# Substitutions in a minibinder against bacterial glutaredoxin

The target is a bacterial glutaredoxin.

Target sequence: MSNQVTVFSTDTCPYCTMMKSFLEQNDVSYTEVNVQHDQAAANRLVQATGQMGVPQTNINGEWVLGFDPSRVTELLKA

Starting binder sequence: MHPLVREFKQFARNSFREKVRDGRFTAMRQVEDFRRRLARRARRIAEENDLAVTLTFEMDSIAEEQTFKAEQELKRRLRKRLNQ

This is the structural model for those sequences.
Amino acid sequence: MSNQVTVFSTDTCPYCTMMKSFLEQNDVSYTEVNVQHDQAAANRLVQATGQMGVPQTNINGEWVLGFDPSRVTELLKA
Amino acid sequence: MHPLVREFKQFARNSFREKVRDGRFTAMRQVEDFRRRLARRARRIAEENDLAVTLTFEMDSIAEEQTFKAEQELKRRLRKRLNQ
């Protein structure tokens, strides 16, 4: 079973770009959900985390807020 | 672009320029404080005007862009100090 990684982003988001590049450099597959144009996704994200900032990354059900490659690496090793 | 989002964008860009001019980004905590102040302003605008959550994320992405620029400015200043 592969990791389930979802990156929540907006149209212009340098830290989201950094997160995606980090995942790609480490050969981690991910789904990107752009919440700027998707009301349902935006609402679900706020309901799940209580946070409005991006990126927010879900790794196998665990949340990483902001650009935090150390926590991403930790969750992928678990 | 929604007029209030455009207004916020200009405020955020002006605030960044003023802080760079005044040399305010000297540590990561100041970059984080800048981010939080922009986020609070965006949230206030959205709440006071009942803006859709997608517009709130749009304003937050503007704040993130300016925060990224502030972090790059901090890094530039730190590299300059190490080279002196």

All structures and changes in binding described here are computational predictions, and none has been confirmed by measurement.

## Trial 1: F68L

Phe68, in the binder's third helix, rests against Pro14, Tyr15 and Met18 of the target. The predicted effect of F68L on affinity is detrimental, and the starting sequence remains the working design. The variant has no reliable bound structure. Leucine is also hydrophobic, but probably cannot cover this patch as a broad aromatic ring does.

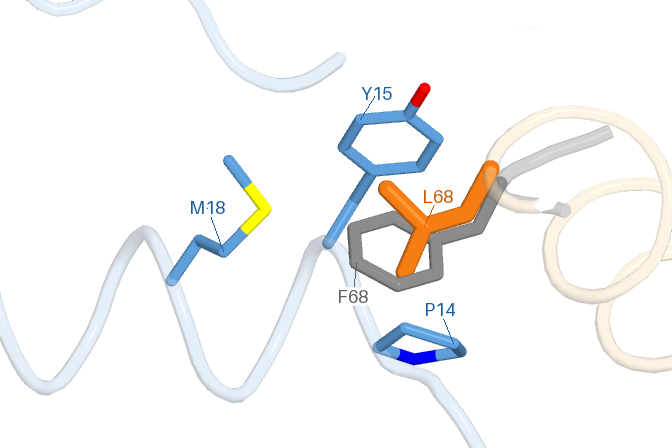
F68L beside target Pro14, Tyr15 and Met18, with the old side chain gray, the new one orange and target residues blue. The close-ups each come from a single predicted structure, whose polar contacts are dashed; the text goes by what most predictions agree on, which may be fewer bonds.

## Trial 2: E58D

Glu58, in binder helix 3, lies against target Gln36. E58D is predicted to make the binder bind far worse and is discarded. No dependable placement on the target emerges. Aspartate keeps the charge but is a methylene shorter and less suited to helices, so reach or helix stability may suffer.

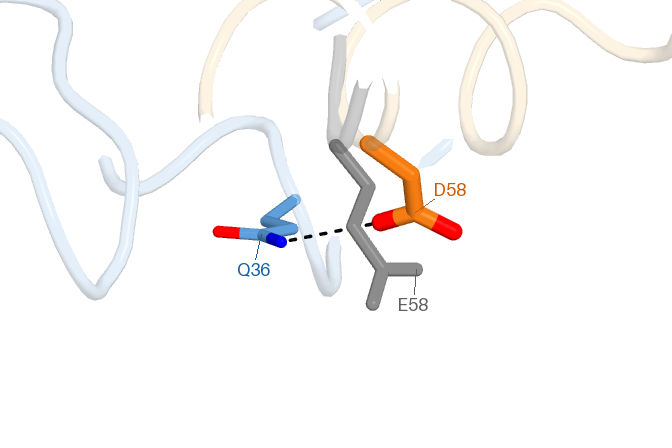
E58D with target Gln36.

## Trial 3: N14D

Asn14, in binder helix 1, has no steady contact with the target. The N14D variant is expected to roughly keep its affinity and is not adopted. Asp14 likewise stays clear of the interface, which probably explains why the added charge is tolerated. Elsewhere, binder Asp60 meets target Met52, without evident benefit.

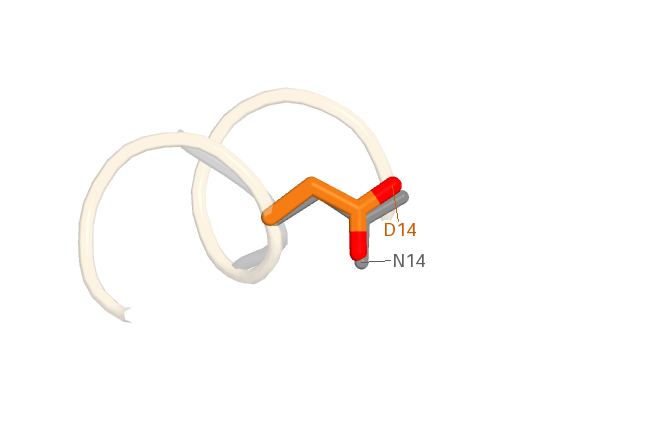
N14D, with no target residue near enough to be drawn.

## Trial 4: V53A

Val53, in binder helix 3, contacts target Ala42 and Met52. V53A has an essentially neutral influence on predicted binding, and the working design retains valine. Ala53 still touches Ala42 but no longer reaches Met52. That contact may contribute little, or alanine's preference for helices may offset its loss.

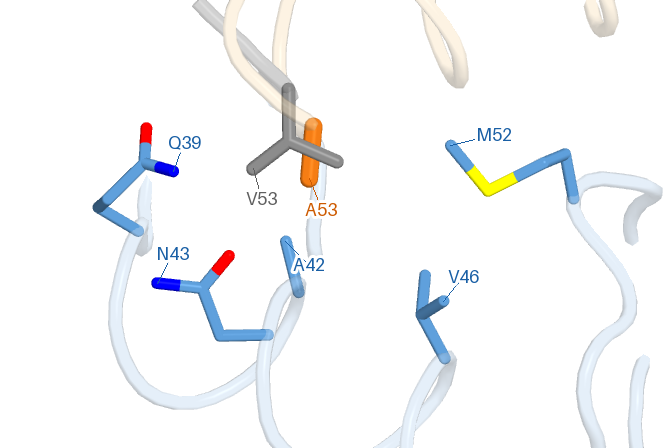
V53A with target Gln39, Ala42, Asn43, Val46 and Met52.

## Trial 5: R35L

Arg35, in binder helix 2, only grazes target Gly53. R35L appears to impair predicted binding and is dropped. The variant's position on the target is uncertain, and so faint an original contact does not explain the loss.

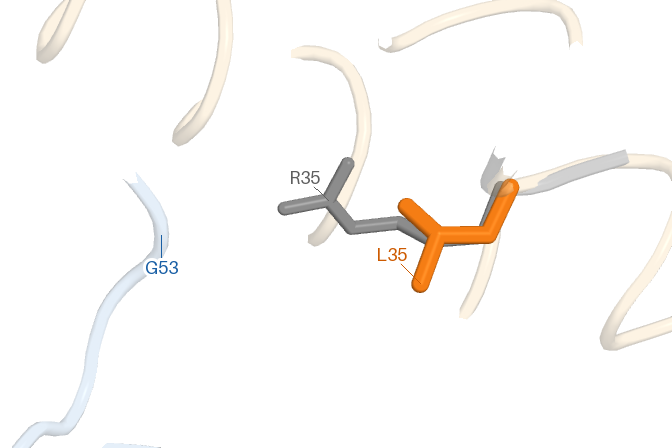
R35L near target Gly53.

## Trial 6: S61L

Ser61, in binder helix 3, sits against Thr10 in a target loop. The computed effect of S61L on affinity is strongly detrimental, so serine stays. No credible complex is obtained. The helix probably approaches this loop too closely to accommodate a branched leucine side chain.

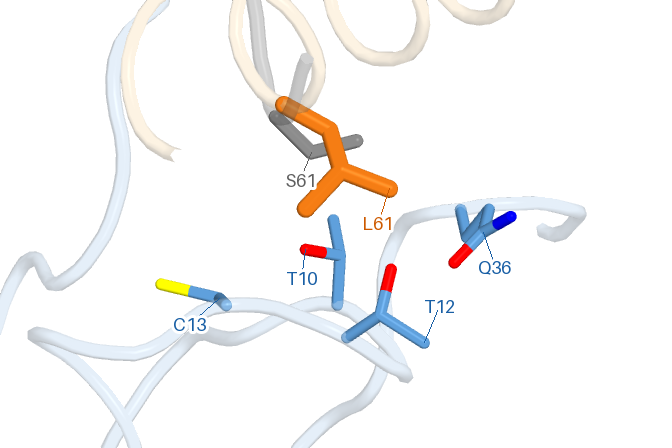
S61L with target Thr10, Thr12, Cys13 and Gln36.

## Trial 7: T54W

Thr54, in binder helix 3, contacts target Gln36 and Gln39. T54W is expected to make the binder bind much worse and is rejected. The variant lacks a well-defined binding mode. A large indole ring is plausibly a poor fit for a polar site that a small hydroxyl-bearing residue occupies comfortably.

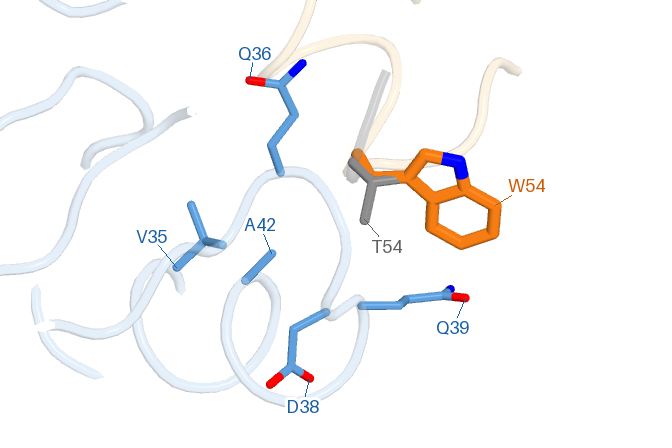
T54W with target Val35, Gln36, Asp38, Gln39 and Ala42.

## Trial 8: F57K

Phe57, in binder helix 3, nestles among target Val35, Ala42, Leu45, Val46, Met52 and Val54. The F57K variant is predicted to lose much of its affinity and is not kept. It cannot be placed on the target with confidence. Lysine would remove the ring from this hydrophobic pocket and bring a charge into it, both probably costly.

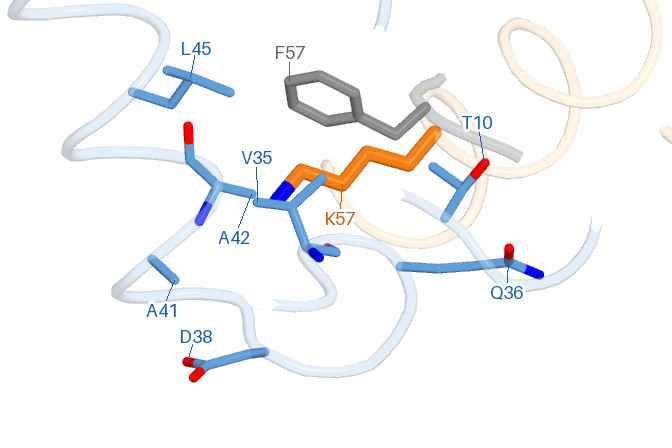
F57K laid onto the earlier design's pose, with target residues including Val35, Ala42 and Leu45.

## Trial 9: E71Y

Glu71, in binder helix 3, forms a hydrogen bond with target Tyr15. E71Y strongly disfavors binding in the prediction and is set aside. No trustworthy bound arrangement results. Tyrosine can form hydrogen bonds, but its bulky, neutral ring probably cannot reproduce the geometry or accepting strength of the carboxylate.

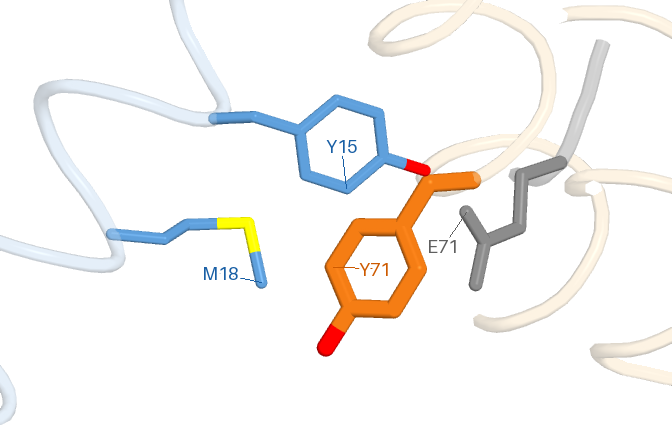
E71Y with target Tyr15 and Met18.

## Trial 10: E71R

E71R replaces the same binder glutamate, the partner of target Tyr15, with a positive residue. It appears to impair computed binding, though less than E71Y, and Glu71 remains. The bound structure is again uncertain. Arginine's side chain donates hydrogen bonds, so both results fit a preference for a good acceptor opposite the tyrosine hydroxyl.

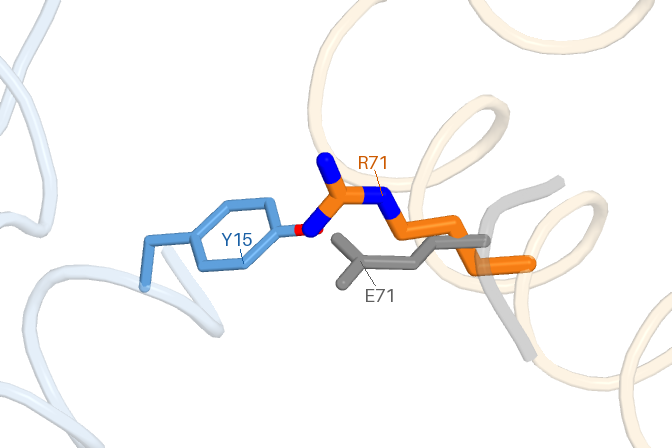
E71R with target Tyr15.

## Trial 11: E64Y

Glu64, in binder helix 3, lightly brushes target Tyr15 and Val54. The expected effect of E64Y on affinity is detrimental, and the working design is unchanged. The variant does not settle reliably on the target. A rigid ring may fit less easily than flexible glutamate, although the weak original contacts leave the cause open.

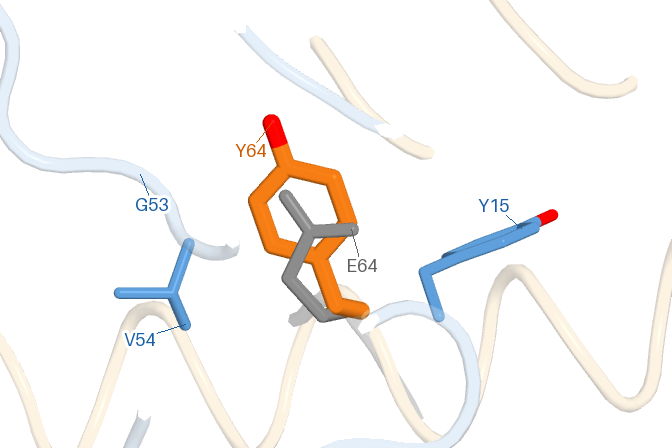
E64Y with target Tyr15, Gly53 and Val54.

## Trial 12: S61G

S61G removes the side chain of binder Ser61, which contacts target Thr10. It is predicted to make the binder bind better, and the variant becomes the working design. Gly61 only skims target Thr10 and Thr12, while binder Asp60 gains contact with target Gly53. Glycine usually destabilizes helices, but here it may let the helix seat more snugly, consistent with the penalty for leucine.

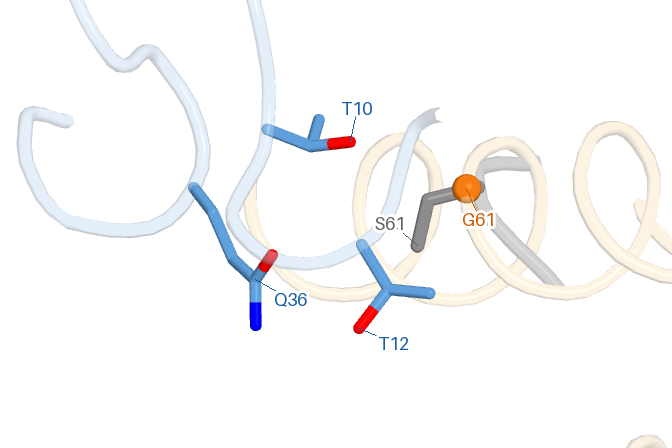
S61G with target Thr10, Thr12 and Gln36.

## Trial 13: R35V/E65F/F68L

In the working design, Arg35 has no steady target contact, Glu65 in helix 3 touches target Thr12 and Pro14, and Phe68 covers target Pro14, Tyr15 and Met18. The R35V/E65F/F68L variant is expected to lose affinity sharply and is discarded. It yields no convincing complex. F68L was unfavorable alone and probably contributes, but the shares of these substitutions cannot be separated.

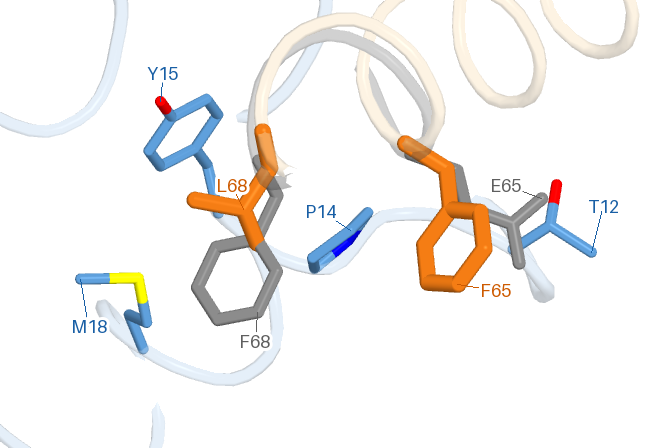
F68L and E65F with target Thr12, Pro14, Tyr15 and Met18.

## Trial 14: V53A/T54S/D60F

All of these positions lie in binder helix 3. Val53 contacts target Ala42 and Met52, Thr54 contacts target Gln36 and Gln39, and Asp60 contacts target Met52 and Gly53. V53A/T54S/D60F strongly favors predicted binding, and the whole set enters the working design.

Ala53 retains only Ala42, while Ser54 and Phe60 keep their predecessors' partners. A phenyl ring plausibly suits methionine and the exposed backbone at glycine better than a carboxylate does, and serine stays small and polar beside the glutamines. V53A was neutral in the starting design, which points toward the other substitutions, but neither is tested alone and the gain belongs to the combination.

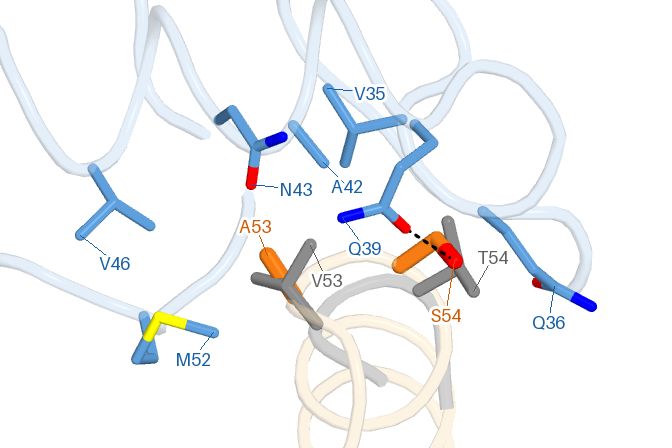
T54S and V53A with target residues including Gln36, Gln39, Ala42 and Met52.

## Trial 15: F57L/G61Y/E65Y

Binder Phe57 fills the target's hydrophobic pocket, Gly61 lies just within reach of target Thr10, Thr12 and Val54, and Glu65 now only grazes target Thr12 and Pro14. F57L/G61Y/E65Y appears to impair modelled binding severely and is not carried forward. No reliable bound structure is found. Leucine may underfill the pocket, and tyrosine may crowd position 61 as leucine seemed to, but no substitution is isolated.

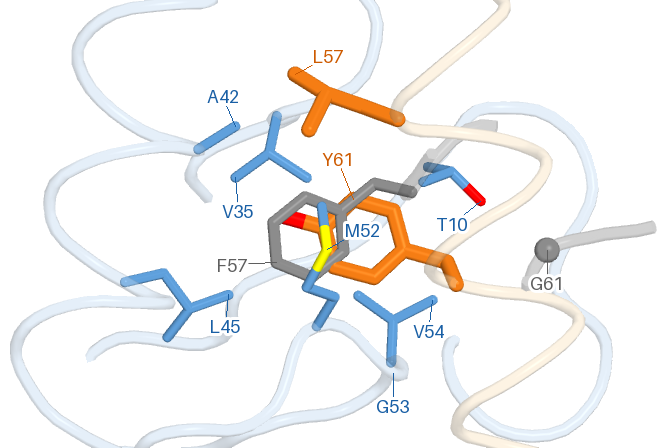
F57L and G61Y with target residues including Thr10, Val35, Leu45, Met52 and Val54.

## Trial 16: A53Y

Binder Ala53 touches only Ala42 of the target. No appreciable effect on affinity is expected from A53Y, and alanine is retained. Tyr53 reaches target Asn43, Val46 and Met52 as well as Ala42. With alanine, valine and tyrosine all tolerated, this position probably lies at an open rim, where extra contact adds little.

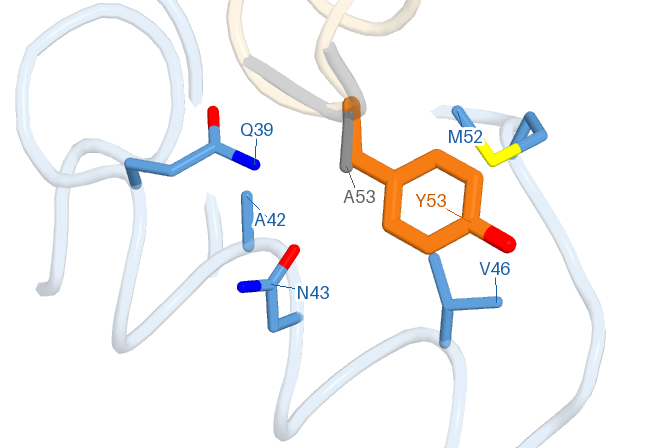
A53Y with target Gln39, Ala42, Asn43, Val46 and Met52.

## Final design

The best design is the one from trial 14, carrying V53A/T54S/D60F/S61G. It is predicted to bind far better than the starting sequence, and its interface is modelled with confidence.

Final binder sequence: MHPLVREFKQFARNSFREKVRDGRFTAMRQVEDFRRRLARRARRIAEENDLAASLTFEMFGIAEEQTFKAEQELKRRLRKRLNQ

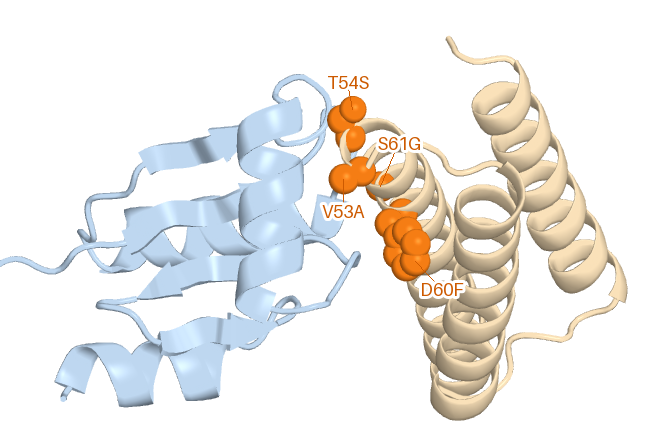
The final complex, with the target pale blue, the binder pale orange and side chains that differ from the start as orange spheres.

## What the target wants from a binder

The predictions favor an interface carried by one face of binder helix 3. Phe57 fills the target pocket formed by Val35, Ala42, Leu45, Val46, Met52 and Val54, while Phe68 covers target Pro14, Tyr15 and Met18. Phe60, gained as part of a combination, lies over target Met52 and Gly53, and binder Thr56 also contacts Met52.

Between these rings, the predictions favor glycine at binder position 61, facing target Thr10 and Thr12, and a small polar residue at position 54, beside target Gln36 and Gln39. Glutamate is preferred at binder position 58 against Gln36, and at position 71 as the hydrogen-bond partner of target Tyr15, which binder Glu64 and Thr67 also touch. Binder position 53 accepts small or large side chains.

The predictions disfavor bulk at binder positions 54 and 61, lysine at 57, aspartate at 58, tyrosine at 64, leucine at 35 or 68, and tyrosine or arginine at 71.